Mutating a minibinder against a ParB/Spo0J HTH domain-containing protein

The target is a bacterial ParB/Spo0J HTH domain-containing protein.

Target sequence: MYRRRGRGTAISLYDPLPPLPQTPRPVYKNIVAMAVQVREYLVENPQRTQTTAGDHFGVTRARVSQLMTIIESLPDDFISIMKTTEDQSLLKRFSGKHLLRIASINDKERISKTILSLMPDYKPFQDHR

Starting binder sequence: SPLAAAIRRLERFLERFRRRREREGGDPEEERELRRLRRRLRRVIRETGDAREIAEVLLEMLDAQSEDDDELFSLHLLFVAIADDEEARNSQ

The predicted pose of the binder on its target:
């Protein structure tokens, strides 16, 4: 059995209809992964600066500074989870702007609670330093 | 109260959000889901006014949009903070 799909009224008895094309879903960038790459680039050679990292990665020095703020302010266990995730829902929720907003919270406990609200599987059990 | 002020801010946002979406249009499936979520949100505000429930619906709205919305994200965080503070007081 077959079904005619599409706009015309013509029916092809010999050819099955192809699957309908799916609308492409947006692909969200992994900002945490980028920030980790920038940090590794800077650590690799002490002569490198945020300016040279910006030139290398094709972003402004101001953007490099933002990426470093994200890594320095957010919990290490969150960074470890996010740097390798392919979960598009998480990547959408944790855009660069959202990460900076969370990083601006001056209370590490509130940062962890905010992350938990956005990622319910997050386990914020960490040693303090 | 912080909850009442936050709800008034949210209601002003929802009216601006509705008008903007009507002006710009967009993907019909996305618009249908956002209308459903806005109706659910208004119902939660009217019937319970519960900060945790409001935050949850706002998160679903964030997920339903293809683009970022800084104000919607800020409102989600606001209601999470209110809910966390209320729950901390109630657990003492």
């Amino acid at each position: 059995m077959y079904r005619r799909r599409g706009r015309g009224t013509a029916i092809s008895l010999y050819d099955p209809l192809p699957p309908l094309p799916q609308t492409p879903r947006p692909v969200y960038k992994n900002i945490v992964a980028m920030a980790v790459q920038v940090r590794e680039y800077l650590v690799e050679n002490p002569q490198r600066t945020q300016t040279t990292a910006g030139d290398h990665f094709g972003v402004t020095r101001a953007r490099v500074s933002q990426l470093m703020t994200i890594i320095e302010s957010l919990p290490d266990d969150f960074i470890s989870i996010m740097k390798t995730t392919e979960d598009q829902s998480l990547l959408k929720r944790f855009s660069g702007k959202h990460l900076l907003r969370i990083a601006s919270i001056n209370d590490k406990e509130r940062i962890s609670k905010t992350i938990l609200s956005l990622m319910p599987d997050y386990k914020p059990f960490q040693d303090h330093r | 109260s912080p909850l009442a002020a936050a709800i008034r801010r949210l209601e002003r946002f929802l009216e601006r959000f509705r008008r903007r979406r009507e002006r710009e249009g967009g993907d019909p499936e996305e618009e249908r889901e956002l209308r459903r979520l806005r109706r659910r949100l208004r119902r939660v505000i009217r019937e319970t006014g519960d900060a945790r429930e409001i935050a949850e619906v706002l998160l679903e709205m964030l997920d339903a949009q293809s683009e970022d919305d800084d104000e919607l994200f800020s409102l989600h965080l606001l209601f999470v903070a209110i809910a966390d503070d209320e729950e901390a007081r109630n657990s003492q």

All structures and binding effects described here are computed, and none has been measured.

Trial 1. Tyrosine in place of Leu59, in the binder's third helix, is predicted to be damaging compared with the starting design, which remains the parent. Leucine rests against the target's Arg93, whose long side chain offers a nonpolar surface as well as a charged tip. With tyrosine, the calculation finds no reliable binding arrangement. The larger, rigid ring may not fit, although there are no dependable new contacts to confirm this.

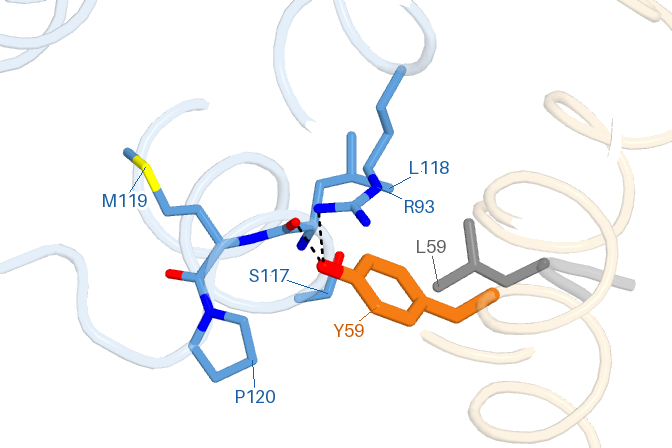
Tyrosine in place of Leu59, with the old side chain in gray, the new one in orange and target residues, including Arg93, Ser117 and Leu118, in blue. Dashes in these pictures mark polar contacts in a single prediction; some don't hold up in repeat predictions, and the text doesn't count them.

Trial 2. With methionine in place of Leu62, also in the third helix, predicted affinity rises, and this variant becomes the parent. Both residues make a backbone hydrogen bond with the target's Lys92, so the contacts do not explain the gain. The flexible, unbranched methionine may simply settle more easily into the available space.

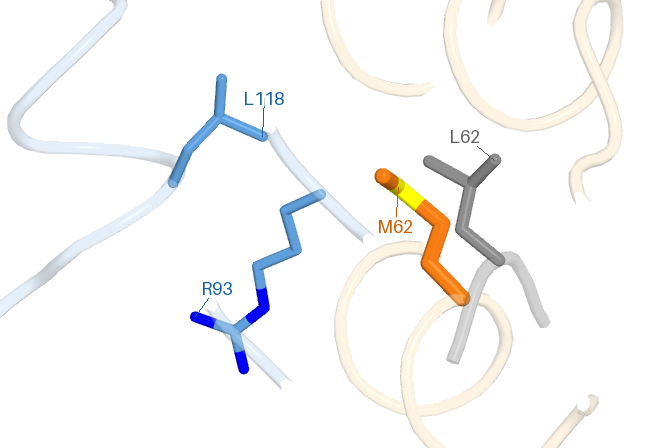
Methionine in place of Leu62, beside target residues Arg93 and Leu118.

Trial 3. Isoleucine in place of Leu59 is predicted to be tolerated, scoring about level with the parent. In this parent the leucine touches both Arg93 and Leu118 of the target, and isoleucine does the same. The two side chains share their size and hydrophobic character, so the site appears to accept a shift in branching. The parent keeps leucine.

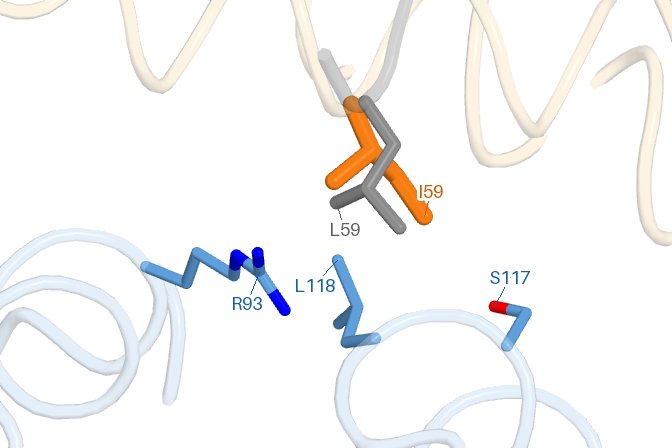
Isoleucine in place of Leu59, with target residues Arg93, Ser117 and Leu118.

Trial 4. Leucine in place of Phe73, in the binder's fourth helix, brings a large predicted loss. The phenylalanine ring nestles among the target's His98, Arg101, Ile102 and Leu118, whereas the leucine variant cannot be placed on the target with confidence. Leucine is still hydrophobic but is smaller and lacks a flat face, which suggests that this site needs a particular shape as well as a nonpolar side chain.

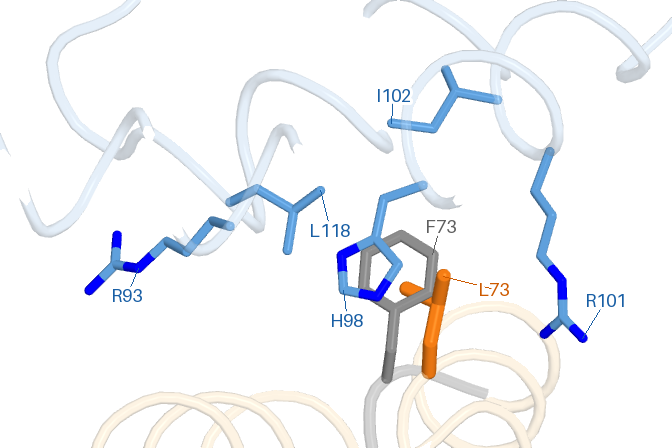
Leucine in place of Phe73, among target residues His98, Arg101, Ile102 and Leu118.

Trial 5. Tyrosine in place of Asp68, in the loop between the third and fourth helices, is strongly disfavored by the calculation. Aspartate hydrogen-bonds to the target's His98, while tyrosine only leans against it. Elsewhere, binder Phe73 loses touch with target Ile102, and binder Asp85 loses its salt bridge to target Arg110. Binder His76 shifts its hydrogen bond to the backbone of target Ser117, and binder Leu77 picks up a contact with target Thr114. The loop mutation seems to reseat the fourth helix, at a cost the new contacts do not repay.

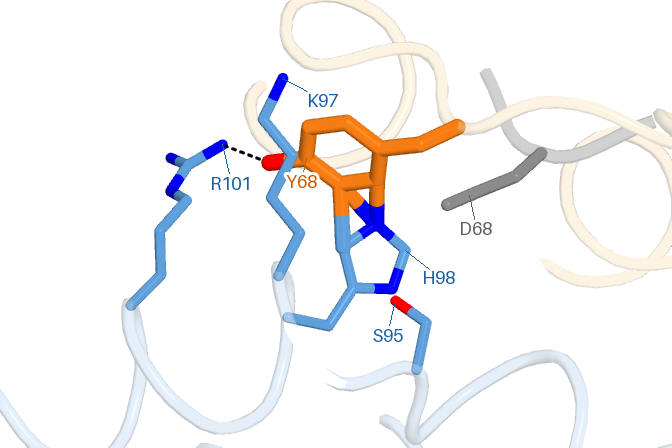
Tyrosine in place of Asp68, near target residues Ser95, Lys97, His98 and Arg101.

Trial 6. Valine in place of Ile54, in the third helix, leaves predicted affinity essentially unchanged. Neither residue makes lasting contact with the target. Removing one carbon from a side chain that does not engage the partner plausibly matters little, provided the binder's fold is undisturbed. The mutation is not carried forward.

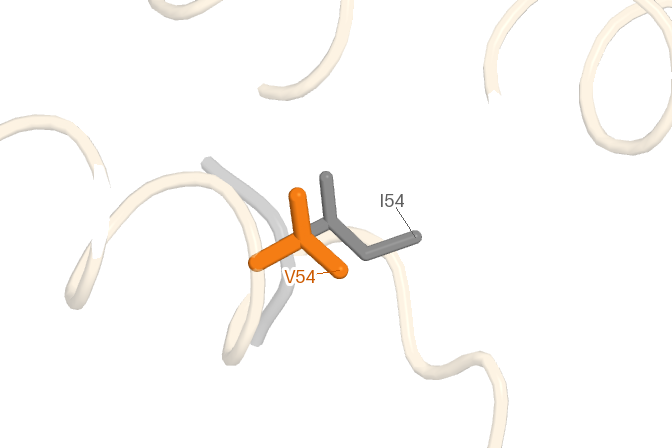
Valine in place of Ile54, with no target residue near enough to be drawn.

Trial 7. Glutamate in place of Leu59 scores far below the parent. Leucine lies against the target's Arg93 and Leu118, and the glutamate variant yields no trustworthy model of the complex. An acid beside an arginine might look like a ready salt bridge. A likely difficulty is that glutamate gives up nonpolar packing and brings a charge close to the target's leucine, where shedding its surrounding water would be costly.

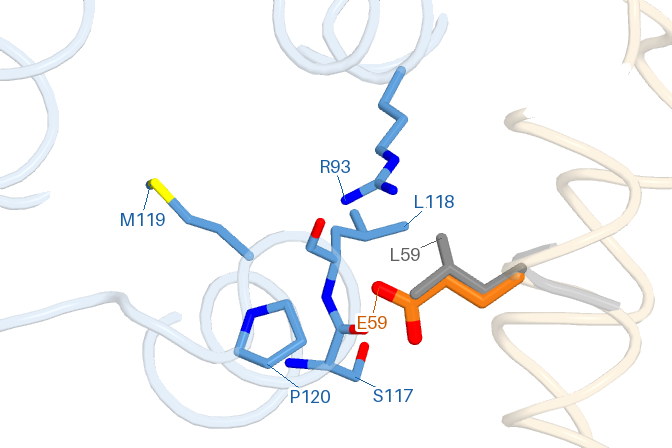
Glutamate in place of Leu59, laid onto the parent's pose near target residues Arg93, Ser117 and Leu118.

Trial 8. With methionine in place of Leu59, predicted affinity falls. Methionine reaches the same target residues as leucine, Arg93 and Leu118, so the contacts alone do not account for the loss. A compact, branched side chain may fill this space better than a long, flexible one. The exchange that is favored at binder position 62 does not transfer to a site just one helical turn away.

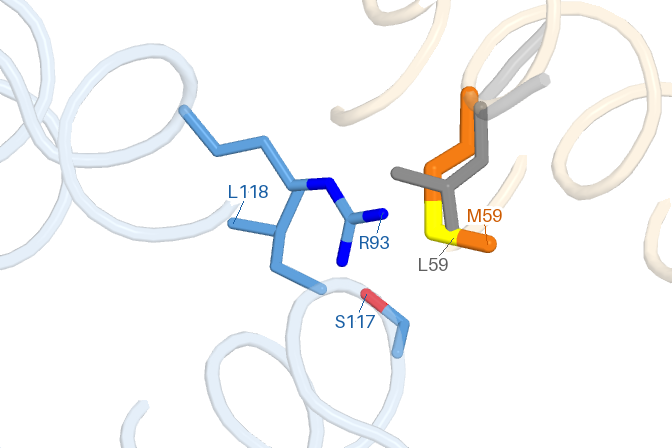
Methionine in place of Leu59, beside target residues Arg93, Ser117 and Leu118.

Trial 9. Isoleucine in place of Phe73 is predicted to be severely damaging. Where the parent's ring spans the target's His98, Arg101, Ile102 and Leu118, the variant has no well-defined bound position. Isoleucine thus behaves as leucine does here. This strengthens the inference that a branched aliphatic group cannot cover the surface that the broad aromatic ring does.

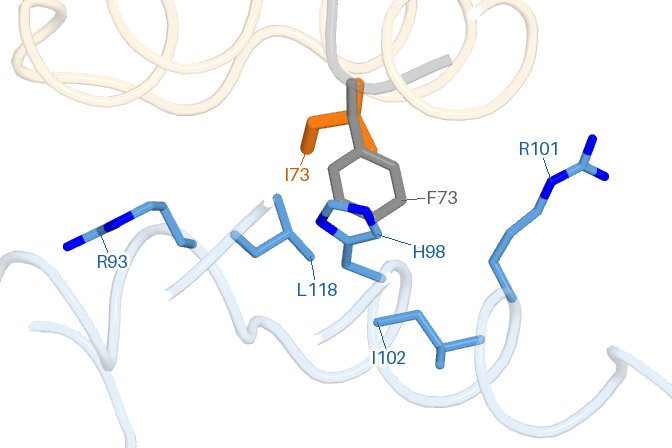
Isoleucine in place of Phe73, among target residues His98, Arg101, Ile102 and Leu118.

Trial 10. Tyrosine in place of Asp70, early in the fourth helix, is predicted to be advantageous. Aspartate touches the target's Lys97 and forms salt bridges with both Lys97 and Arg101. Tyrosine gives up those charge pairs, but lies against target Lys97, His98 and Arg101 and hydrogen-bonds to the arginine. Binder Leu77 also comes into contact with that arginine. Salt bridges exposed to water often contribute little, so broader packing with a polar link retained may be the better trade. The new parent carries Met62 and Tyr70.

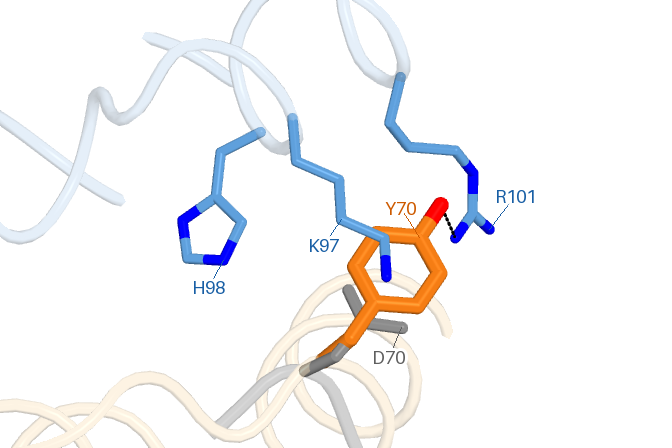
Tyrosine in place of Asp70, with target residues Lys97, His98 and Arg101.

Trial 11. With tyrosine in place of Leu77, two turns farther along the same helix, predicted affinity falls steeply. The parent's leucine sits against the target's Arg101, but no convincing complex emerges for the variant. One possible reason is crowding, since binder Tyr70 and Phe73 already lie against that arginine and may leave no room for another ring.

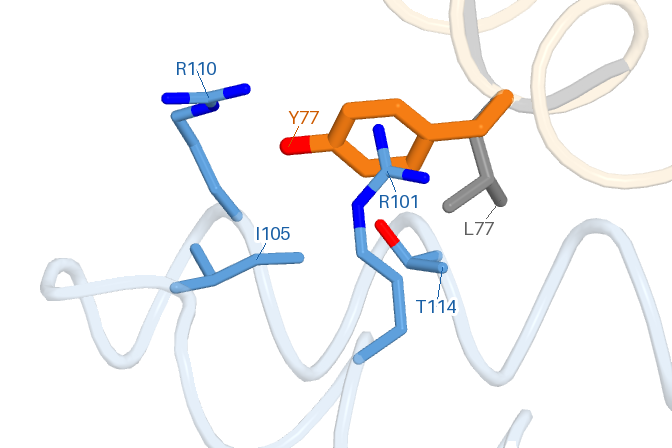
Tyrosine in place of Leu77, laid onto the parent's pose near target residues Arg101, Ile105, Arg110 and Thr114.

Trial 12. Tyrosine in place of Phe73 is heavily disfavored by the calculation. The mutation adds only a hydroxyl to the ring that meets target His98, Arg101, Ile102 and Leu118, yet the binder's placement becomes uncertain. The site is probably snug, so that the hydroxyl either collides with the target or is buried without a hydrogen-bonding partner. A mutation that looks conservative in the sequence can be drastic in such surroundings.

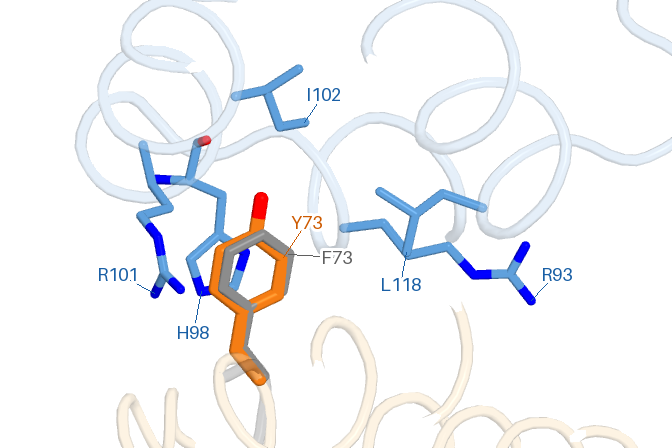
Tyrosine in place of Phe73, laid onto the parent's pose among target residues His98, Arg101, Ile102 and Leu118.

Trial 13. Asparagine in place of Phe73 gives a large predicted loss. The ring's packing with target His98, Arg101, Ile102 and Leu118 has no counterpart in the variant, which cannot be reliably positioned. Small and polar, asparagine presumably offers neither the reach nor the nonpolar surface that the target's isoleucine and leucine call for.

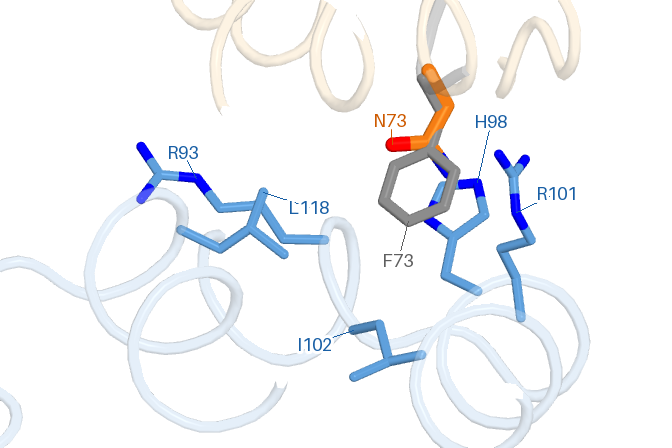
Asparagine in place of Phe73, overlaid on the parent's pose with target residues His98, Arg101, Ile102 and Leu118.

Trial 14. Phenylalanine in place of His76, in the fourth helix, scores far above the parent. Histidine hydrogen-bonds to the target's Ser117, whereas phenylalanine presses against both Ser117 and Leu118. The serine finds a new hydrogen-bonding partner in binder Arg52. The binder's loop loses a backbone hydrogen bond between Ser66 and target Tyr28, and a hydrogen bond between Asp68 and target Ser95. Covering more nonpolar surface while keeping the serine paired appears to outweigh those losses. Phe76 joins Met62 and Tyr70 in the parent.

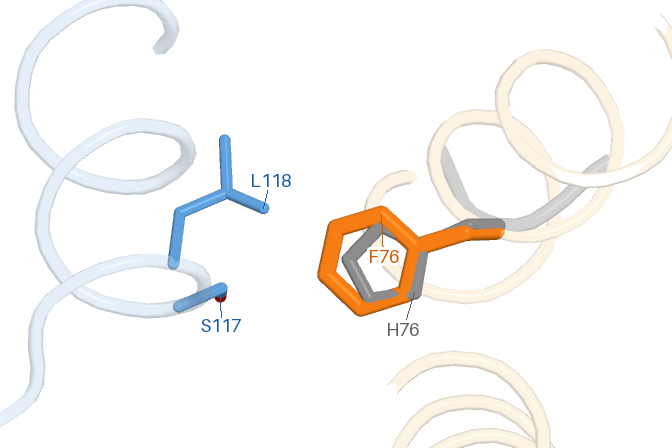
Phenylalanine in place of His76, beside target residues Ser117 and Leu118.

Trial 15. Proline in place of Asp27, in the loop before the binder's second helix, is predicted to be neutral. Aspartate only grazes the target's Gly6, and proline has no persistent target contact. There seems to be little interaction to lose here, and any stiffening of the loop brings no evident benefit. The parent retains aspartate.

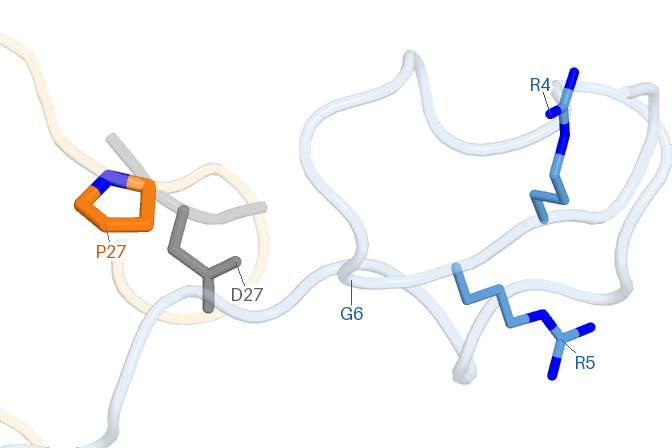
Proline in place of Asp27, near target residues Arg4, Arg5 and Gly6.

Trial 16. Phenylalanine in place of Leu59 makes predicted affinity fall sharply. In the current parent, leucine contacts the target's Arg93, and phenylalanine keeps that contact while also reaching target Leu118. The contacts therefore do not explain the loss. Together with the tyrosine result at this position, it suggests that a ring fits only with strain, so touching more of the target need not mean fitting it better.

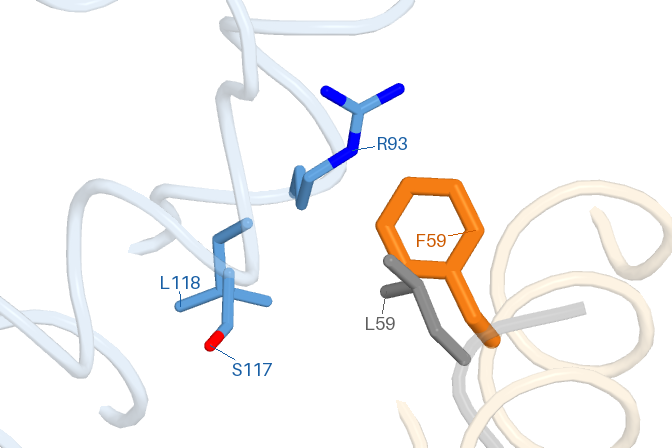
Phenylalanine in place of Leu59, with target residues Arg93, Ser117 and Leu118.

Trial 17. Asparagine in place of Asp85, late in the fourth helix, scores below the parent. Aspartate forms a salt bridge with the target's Arg110, while asparagine holds no stable contact with the target. Because the two side chains are nearly the same size and shape, the loss points to the negative charge as the useful feature. The parent is unchanged.

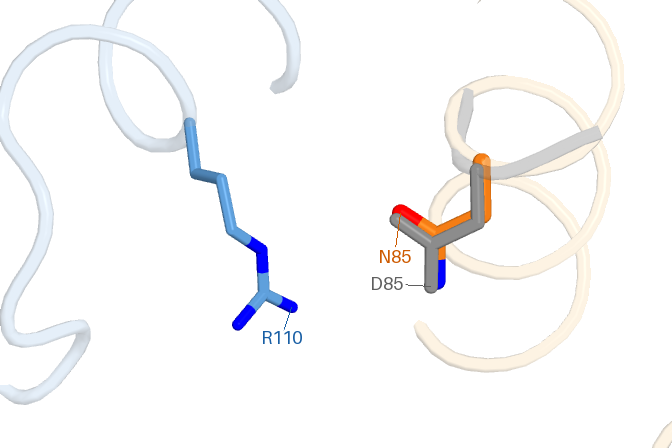
Asparagine in place of Asp85, beside target residue Arg110.

The best design overall is the one from trial 14, with methionine in place of Leu62, tyrosine in place of Asp70 and phenylalanine in place of His76. It shows a large predicted gain over the starting design, and its interface is modelled with confidence.

Final binder sequence: SPLAAAIRRLERFLERFRRRREREGGDPEEERELRRLRRRLRRVIRETGDAREIAEVLLEMMDAQSEDDYELFSLFLLFVAIADDEEARNSQ

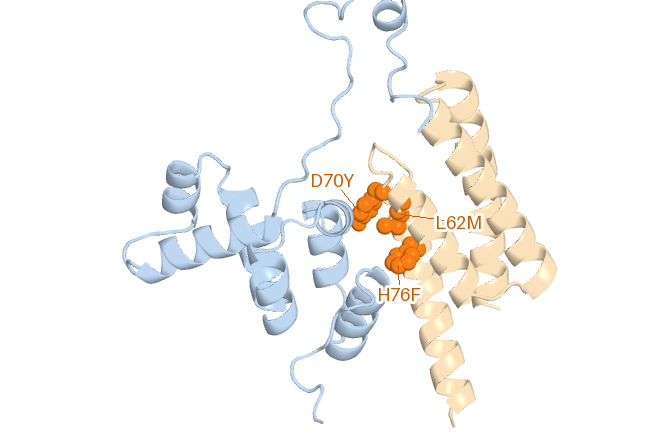
The whole final complex, with the target in pale blue, the binder in pale orange and the side chains that differ from the start as orange spheres.

Against this target, the predictions favor a binder whose fourth helix lays aromatic side chains across the surface formed by target Lys97, His98, Arg101, Ile102, Ser117 and Leu118. Binder position 73 calls for phenylalanine, with leucine, isoleucine, asparagine and even tyrosine all strongly disfavored. Phenylalanine at position 76 gives the largest predicted gain, apparently by extending the nonpolar packing on target Leu118. At position 70, a tyrosine that both packs and hydrogen-bonds is preferred to a salt-bridging aspartate.

Around these rings, the calculation favors leucine or isoleucine at binder position 59, next to target Arg93, leucine over tyrosine at 77, and methionine over leucine at 62. It also favors keeping two binder aspartates: Asp68, which hydrogen-bonds to target His98, and Asp85, which pairs with target Arg110. Binder Asp63 and Ser74 make polar contacts in both the starting and final models, but their contributions are untested. The mutations at positions 27 and 54, which have little or no target contact, make no appreciable predicted difference.

The predictions argue against putting a ring, an acid or methionine at binder position 59, placing tyrosine at 68 or 77, and removing the charge at 85. Although the target's site is rich in lysine and arginine, neither acids nor aromatic rings are favored across all of it, and each side chain appears to need the shape and polarity that suit its own position.